The target was a (S)-ureidoglycine aminohydrolase cupin domain-containing protein from Microbacteriaceae.

Target sequence (residues unprefixed below): MFPETFMADAASLTLSNTPVPAAQVVAGSPFTGSAVLGDWGGKELGVWQMTPGEMTDVEADELCVILSGSGMVHRQIGGETVQQPLVPGAVFALLDGEETLWVVTETVRKVYLA

Starting antibody Fv (heavy chain H: and light chain L:, each numbered sequentially): VH: DVQLQESGPSLVKPSQTLSLTCSVTGDSEKPKLQSWIRKFPGNRLEYMGFVFFADLGRYNPSLKSRISITRDTSKNQYYLDLNSVTTEDTATYYCANINLGYWGQGTLVTVSA VL: DIVLTQSPATLSVTPGNSVSLSCRASQSLGDDLHWYQQKSHESPRLLIKYADELASGIPSRFSGSGSGTDFTLSINSVETEDFGMYFCQQHKQSIKTFGGGTKLEIK

Predicted complex (target, then binder):
């Protein structure tokens, strides 16, 4: 039996934005939005976006593919502060329990598997 | 809810390091963004900087390399160190979760010989 | 740096009357401006978030308006407990700045 396939235009999919909780906001008035596309191998496949602003987050294990926008995620990896660019075509993994600072200058949209 | 309490010396001599502690209790025991703000005589407020978990934070450029804001997650405490103080650093010092509107009561620190 | 200019510096009012306080920013903030009250011997108290959102526990006689560079805090029917200092604070940048304050005092 072949697995069911699904198709989406992740770049143009309409997402319902929600304000970033005040406890997580560093600057501006960023919003996030997401839509679940499906389940792949027991992991959630979805689309996510963040509008301009700065927020803190605590991550889970997640593979990210950046579709559009611009910004930076400040991370600590191996005891060192790392700046991960948020540019179209970036592919990276976030780690469970990792604390991050997201700095978005143009709305960032990503596909994620988590 | 969140309760914040500043502690430390009320008098510091010029050229010394001012060291203050912010103790946080209540719902904010998990890592959160914490700030230090000071109020000078004459009611001028200055945002000094912030820190959050994972040692990420930023400082007001006007304080340059004199300032350090750090945390101890096991004690849920945040620390302000301000080096090489002068009488111009005399102020009431507040710790705050400014985004949620929680402020400590403030502690007056006088810098005088 | 974003500079916030508050006016007037001092505002005298008889309780029961209404007042408006001004904050002008040196560059556009969108809606990223907060208002604080500070009474004598107290910590700052958040009144208004994001130009016009009333903070939790704040009486409805307080309201905020404006966007961009011009912002107003309004107090409808001032009560005796409202006297004190009022500050605006920009939230557009991670390093915040405050206005010089407006002192609201009894006439």
């Amino acid at each position: 039996m072949f697995p069911e396939t699904f198709m989406a235009d992740a770049a143009s999919l309409t997402l319902s934005n929600t304000p970033v909780p005040a406890a997580q906001v560093v600057a501006g008035s960023p919003f996030t939005g997401s839509a679940v596309l499906g389940d792949w191998g027991g992991k959630e496949l979805g689309v996510w976006q963040m509008t301009p602003g700065e927020m803190t987050d605590v991550e889970a294990d997640e593979l990210c593919v950046i579709l559009s926008g611009s910004g930076m995620v400040h991370r600590q990896i191996g005891g060192e502060t790392v700046q991960q660019p948020l540019v179209p075509g970036a592919v990276f993994a976030l780690l469970d329990g990792e604390e991050t600072l997201w700095v978005v200058t143009e709305t960032v949209r990503k596909v994620y598997l988590a | 809810d969140v309760q914040l309490q500043e502690s430390g010396p009320s008098l510091v001599k010029p050229s010394q390091t001012l060291s203050l502690t912010c103790s946080v209790t209540g719902d904010s025991e998990k890592p959160k963004l914490q700030s230090w703000i000071r109020k000078f005589p004459g009611n001028r407020l200055e945002y000094m900087g912030f820190v959050f978990f994972a040692d990420l934070g930023r400082y007001n450029p006007s304080l340059k390399s004199r300032i350090s804001i750090t945390r101890d997650t096991s004690k849920n405490q945040y620390y302000l160190d301000l080096n090489s103080v002068t009488t111009e650093d005399t102020a009431t010092y507040y710790c705050a979760n400014i985004n949620l509107g929680y402020w400590g009561q403030g502690t007056l620190v006088t810098v005088s010989a | 740096d974003i500079v916030l200019t508050q006016s007037p510096a001092t505002l005298s009012v008889t309780p029961g009357n209404s007042v408006s306080l001004s904050c002008r920013a040196s560059q556009s903030l969108g809606d990223d401006l907060h208002w604080y009250q500070q009474k004598s011997h107290e910590s700052p108290r958040l009144l208004i978030k994001y130009a016009d959102e009333l903070a939790s526990g704040i009486p409805s006689r307080f309201s905020g308006s404006g966007s961009g560079t011009d912002f107003t805090l309004s107090i409808n029917s001032v009560e005796t407990e409202d006297f004190g200092m009022y500050f605006c604070q920009q939230h557009k940048q991670s390093i915040k700045t405050f206005g010089g304050g407006t002192k609201l005092e009894i006439k």

All structures and effects described here were predicted by computer and assessed at the interface, not measured.

The first variant, H:p.Phe52Trp with H:p.Arg58Gln and L:p.Lys96Arg, was expected to reduce affinity greatly. In the starting design, H:Phe52 in CDR-H2 lay against the target's Thr56, Thr100 and Leu101, H:Arg58 formed a salt bridge with Glu54, and L:Lys96 in CDR-L3 hydrogen-bonded to the Val26 backbone. The variant could not be placed reliably on the target, so its contacts were unknown.

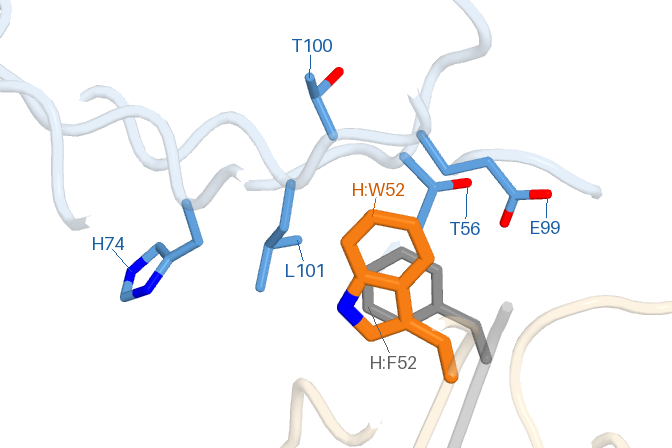
H:p.Phe52Trp near Thr56, Thr100 and Leu101, with the old side chain gray, the new one orange and target residues blue. Only one of the repeated predictions is pictured each time, with dashes for its possible hydrogen bonds; the discussion ignores those that don't recur across predictions.

Combining H:p.Pro31Lys, L:p.Asp32Leu and L:p.Lys96Val was expected to leave affinity about unchanged. In CDR-L1, L:Leu32 replaced a hydrogen bond to Ser29 with nonpolar contact, while H:31 stayed clear of the target. L:Val96 and L:Tyr50 made no backbone bonds, but L:His91 gained one to Val26, perhaps compensating.

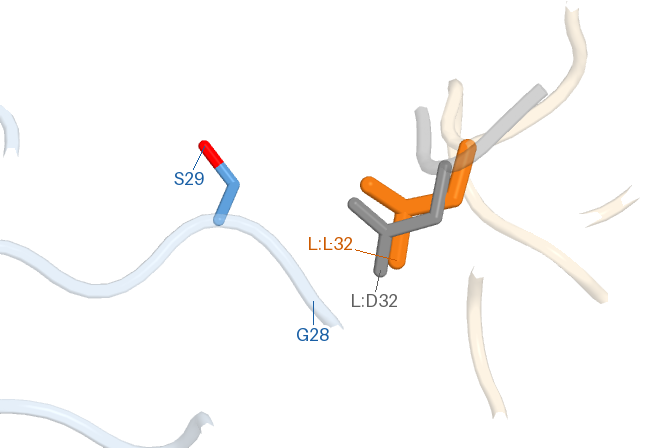
L:p.Asp32Leu beside Gly28 and Ser29.

H:p.Asn99His, L:p.His91Ala and L:p.Gln93Leu together were expected to enhance affinity, giving a new best design so far. In CDR-H3, H:Asn99 had bonded to the Val25 backbone; histidine bonded to and rested against both Val25 and Val26, a plausible source of the gain. L:Ala91 shed the histidine's side-chain contacts but kept the main-chain bond to Gly28. L:93 remained peripheral.

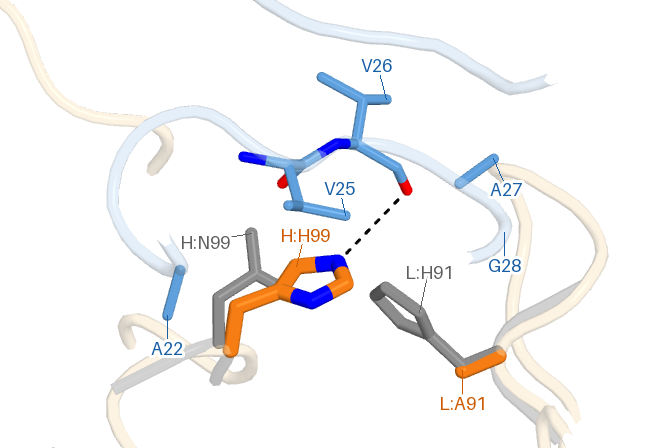
H:p.Asn99His and L:p.His91Ala along Val25, Val26, Ala27 and Gly28.

Little change in affinity was expected from H:p.Phe50Tyr, H:p.Arg58Phe and L:p.Asp32Asn, and they were not kept. H:Tyr50 still met Val26, and L:Asn32 bonded to Ser29 through that residue's backbone. H:Phe58 exchanged the Glu54 salt bridge for packing against His74 and Leu101, suggesting that nonpolar contact could substitute for the charge pair.

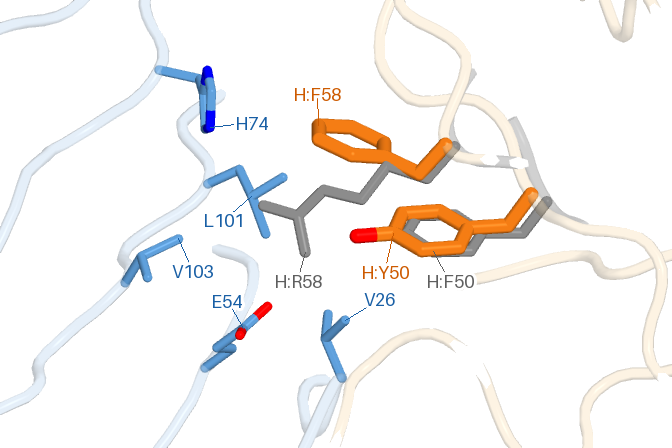
H:p.Arg58Phe and H:p.Phe50Tyr with Val26, Glu54, His74 and Leu101.

The variant carrying H:p.Phe53Tyr, L:p.Asp32Asn and L:p.Ala91Ile was expected to reduce affinity. H:Phe53 had by now settled across His74, Arg75, Gln76 and Glu99, whereas tyrosine reached only Glu99. Both light-chain edits preserved their hold on Gly28 or Ser29, making the lost aromatic packing the likelier cause.

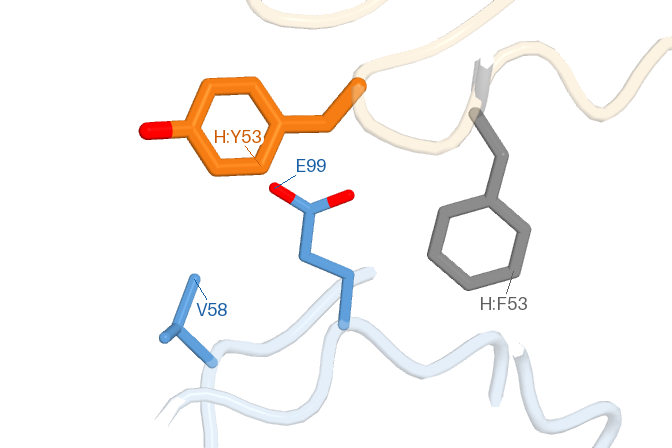
H:p.Phe53Tyr near Val58 and Glu99, with the old binder laid onto the new pose.

With H:p.Pro31Val, H:p.Phe53Tyr and L:p.Lys96Ser, affinity was expected to fall. Tyrosine bonded to the backbone of Glu99 and Thr100 but again left His74 and Arg75, so its hydroxyl may have favored a less useful position. L:Ser96 lost the bond to Val26, and H:31 made no lasting contact either way.

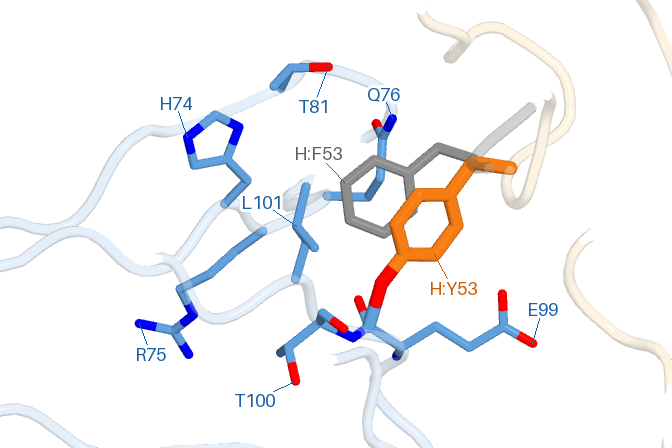
H:p.Phe53Tyr among His74, Arg75, Gln76, Glu99 and Thr100.

H:p.Phe53Glu, H:p.Arg58Phe and L:p.Leu93Gln were expected to reduce affinity sharply. H:Glu53 gave up the ring's broad contact and put a negative charge beside the target's Glu99, which probably repelled it. A salt bridge from framework residue H:Arg71 to Glu99 disappeared, as did the bond from L:Asp32 to Ser29. H:Phe58 sat as in its earlier variant, and L:93 stayed marginal.

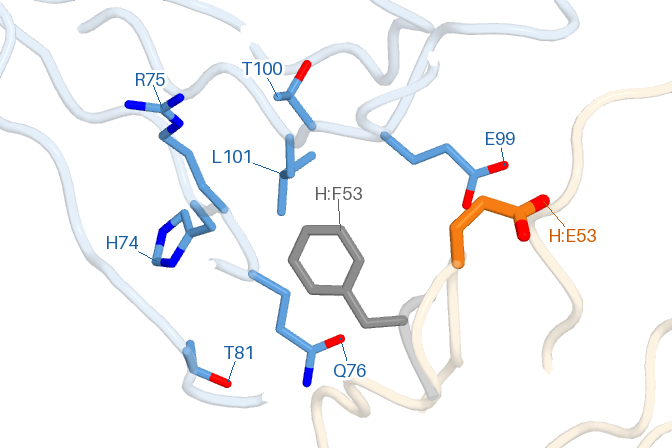
H:p.Phe53Glu with His74, Arg75, Gln76 and Glu99.

For H:p.Lys30Ser, H:p.Leu33Glu and H:p.Leu100Trp, a large loss of affinity was expected. H:Leu33 in CDR-H1 had touched Val26 and Thr56; glutamate touched neither, and its charge was probably unwelcome beside a valine. H:Trp100 met the same helical Ala22 and Ala23 as leucine had, finding no new partner for its bulk. H:30 stayed off the interface.

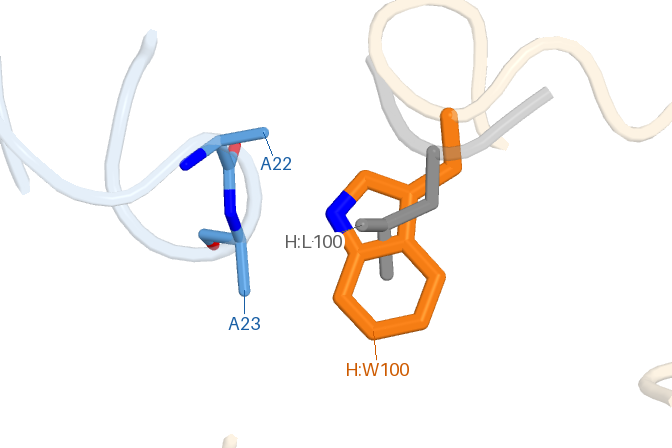
H:p.Leu100Trp against Ala22 and Ala23.

Next came H:p.Lys32Gln, H:p.Ala54Asn and L:p.Asp31Asn, which were expected to enhance affinity and were carried forward. H:Gln32 and L:Asn31 newly grazed Ala23 and Ser29, respectively, while H:54 lost a faint contact with Gln76. Such small shifts did not explain the gain.

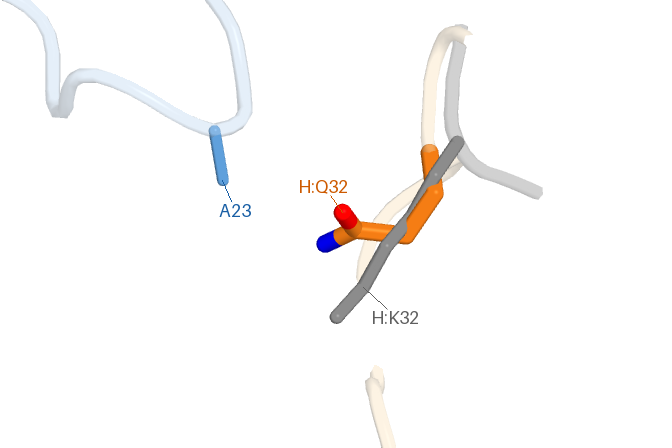
H:p.Lys32Gln near Ala23.

Adding H:p.Asp55Glu, L:p.Asn31Ser and L:p.Tyr50Ser was expected to reduce affinity. The longer H:Glu55 kept the hydrogen bond to Thr81 and also reached Gln76, although H:Phe53 slipped off Thr81. L:Ser31 no longer brushed Ser29. In CDR-L2, L:Ser50 lost the tyrosine's bond to the Gly28 backbone and its contact with Ser29, probably because serine was too short.

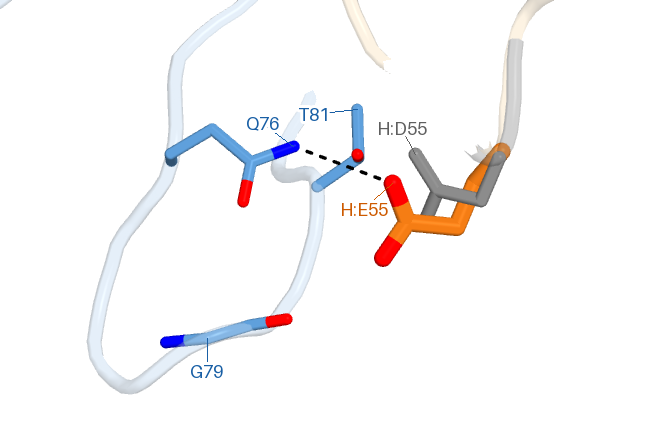
H:p.Asp55Glu with Gln76, Gly79 and Thr81.

Affinity was expected to rise with H:p.Pro31Val, H:p.His99Gln and H:p.Gly101Glu, and this variant became the best design so far. Glutamine's flexible amide bonded to the backbone of Ala23 and Val25, where histidine had used Val25 and Val26, and H:Ile98 came to rest against Val26. That rearrangement may have outweighed the contacts lost by H:31 (Val58 and Glu99), H:Leu33 (Val26 and Thr56) and H:Phe53 (Glu99). H:Glu101 had no stable partner.

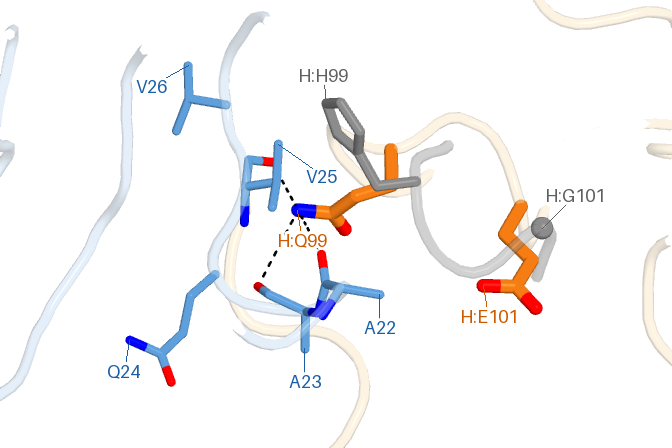
H:p.His99Gln and H:p.Gly101Glu near Ala23, Val25 and Val26.

H:p.Asp55Arg, L:p.Asp32Asn and L:p.Leu93Ile were expected to reduce affinity substantially. H:Arg55 bonded to the Gly79 backbone instead of Thr81, H:Phe52 left Glu99 and Thr100, and the H:Arg71 salt bridge broke. Since L:Asn32 still held Ser29 and L:Ile93 remained at the margin, the long, positive arginine had plausibly disturbed CDR-H2.

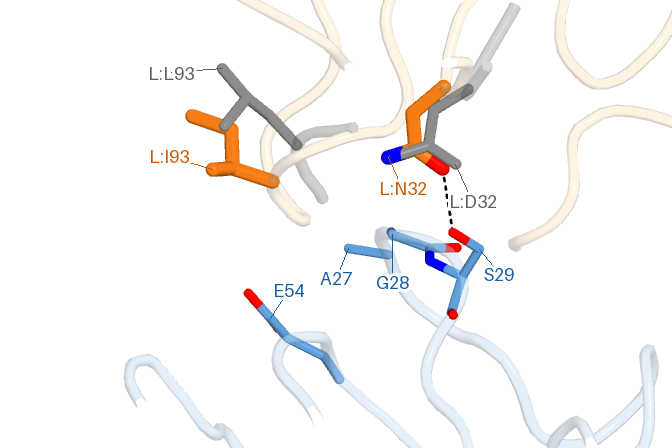
L:p.Asp32Asn and L:p.Leu93Ile with Ala27, Gly28, Ser29 and Glu54.

A steep drop in affinity was expected from H:p.Phe53Leu, H:p.Ile98Asn and L:p.Leu93Ile. Lacking a flat ring, H:Leu53 met Gln76 and Glu99 but not His74, Arg75 or Thr81. H:Asn98 traded nonpolar contact with Val26 for a backbone hydrogen bond, and L:Ile93 only skimmed Ala27. Either heavy-chain loss could have been responsible.

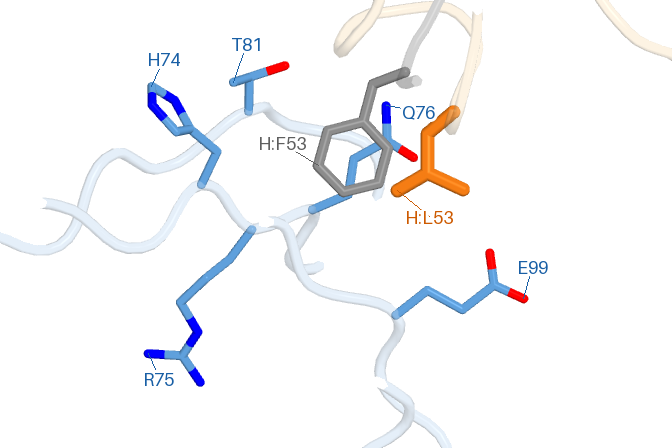
H:p.Phe53Leu among His74, Arg75, Gln76, Thr81 and Glu99.

Together, H:p.Phe52Ser, H:p.Arg58Asn and L:p.Tyr50Asn were expected to reduce affinity greatly. H:Ser52 bonded to His74 but vacated the patch formed by Thr56, Glu99, Thr100 and Leu101. H:Asn58 lost the salt bridge with little in return, and L:Asn50 missed Gly28. H:Phe50 and H:Phe53 also changed partners, suggesting that the aromatic side chains depended on one another.

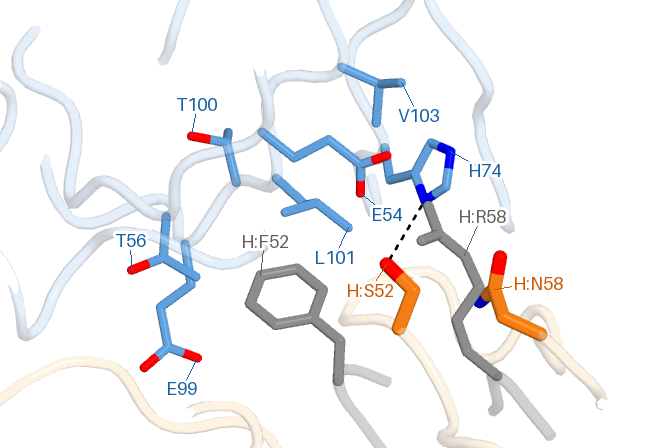
H:p.Phe52Ser and H:p.Arg58Asn with Glu54, Thr56, His74 and Leu101.

The combination of H:p.Phe52Trp, H:p.Ile98Ala and L:p.Ser94Tyr was expected to lower affinity markedly. Despite its size, H:Trp52 lost Leu101, and neighboring H:Phe53 lost His74. H:Ala98 no longer reached Val26. L:Tyr94 leaned on Glu54, which serine had only grazed, but this apparently did not make up the difference.

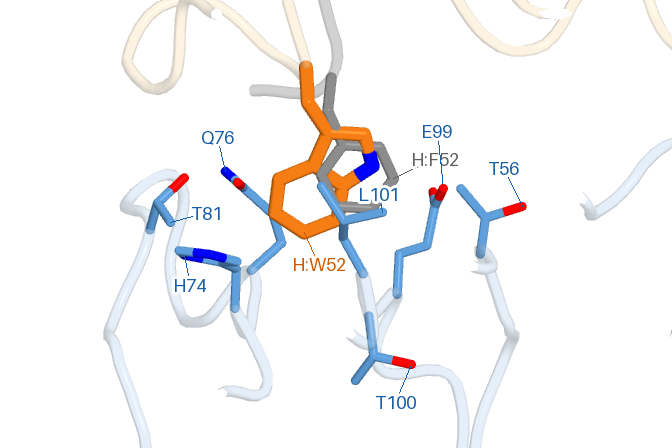
H:p.Phe52Trp with Thr56, Glu99, Thr100 and Leu101.

For H:p.Phe52Trp with H:p.Gln99Asn and L:p.Lys92Leu, affinity was expected to be much reduced. Tryptophan moved from Thr56 and Glu99 toward His74 and Arg75, seemingly crowding H:Phe53 off both and H:Leu56 off His74. The shorter H:Asn99 touched Ala22 but lost glutamine's backbone bonds. L:Leu92 gained a main-chain bond to Gly28, evidently too little to compensate.

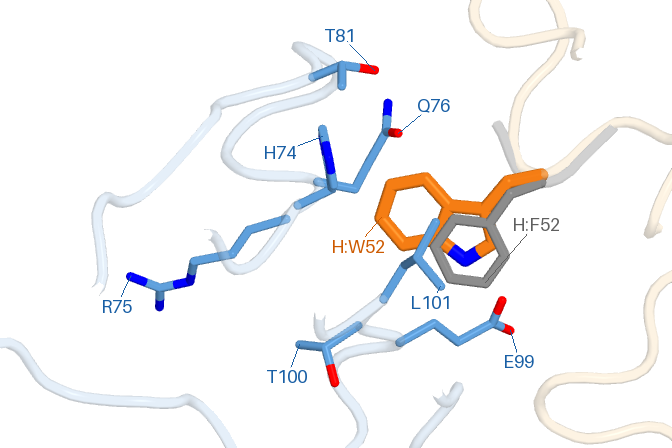
H:p.Phe52Trp among His74, Arg75, Thr100 and Leu101.

The eleventh variant was therefore the best overall, with a confidently modelled interface, and was expected to enhance affinity greatly over the start. It carried H:p.Pro31Val, H:p.Lys32Gln, H:p.Ala54Asn, H:p.Asn99Gln, H:p.Gly101Glu, L:p.Asp31Asn, L:p.His91Ala and L:p.Gln93Leu.

Its sequence was: VH: DVQLQESGPSLVKPSQTLSLTCSVTGDSEKVQLQSWIRKFPGNRLEYMGFVFFNDLGRYNPSLKSRISITRDTSKNQYYLDLNSVTTEDTATYYCANIQLEYWGQGTLVTVSA VL: DIVLTQSPATLSVTPGNSVSLSCRASQSLGNDLHWYQQKSHESPRLLIKYADELASGIPSRFSGSGSGTDFTLSINSVETEDFGMYFCQQAKLSIKTFGGGTKLEIK

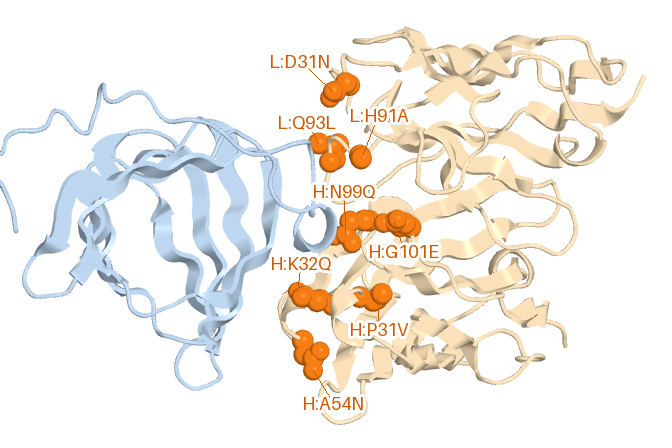
The whole final complex, with the target pale blue, the binder pale orange and side chains that differ from the start as orange spheres.

Because edits always came in groups, preferences at single positions remained inferences. On the target's strands, the predictions favored phenylalanine at H:52, over Thr56, Glu99, Thr100 and Leu101, and at H:53, over His74, Arg75, Gln76 and Thr81. Around these, H:Leu56 met His74, H:Asp55 bonded to Thr81, and H:Arg71 and H:Arg58 paired with Glu99 and Glu54, although phenylalanine seemed tolerable at H:58.

From Ala23 to Ser29, the predictions favored hydrogen bonds to the target's backbone, supplied by H:Gln99, L:Tyr50, L:Lys96 and the main chain of L:Ala91, with L:Asp32 bonding to Ser29. Val26 was best served by nonpolar neighbors such as H:Phe50 and H:Ile98. The changes to avoid, judging from the variants that contained them, were replacing either phenylalanine at H:52 or H:53, placing negative charge near Glu99 or Val26, putting arginine at H:55, and shortening H:Ile98, H:Gln99 or L:Tyr50.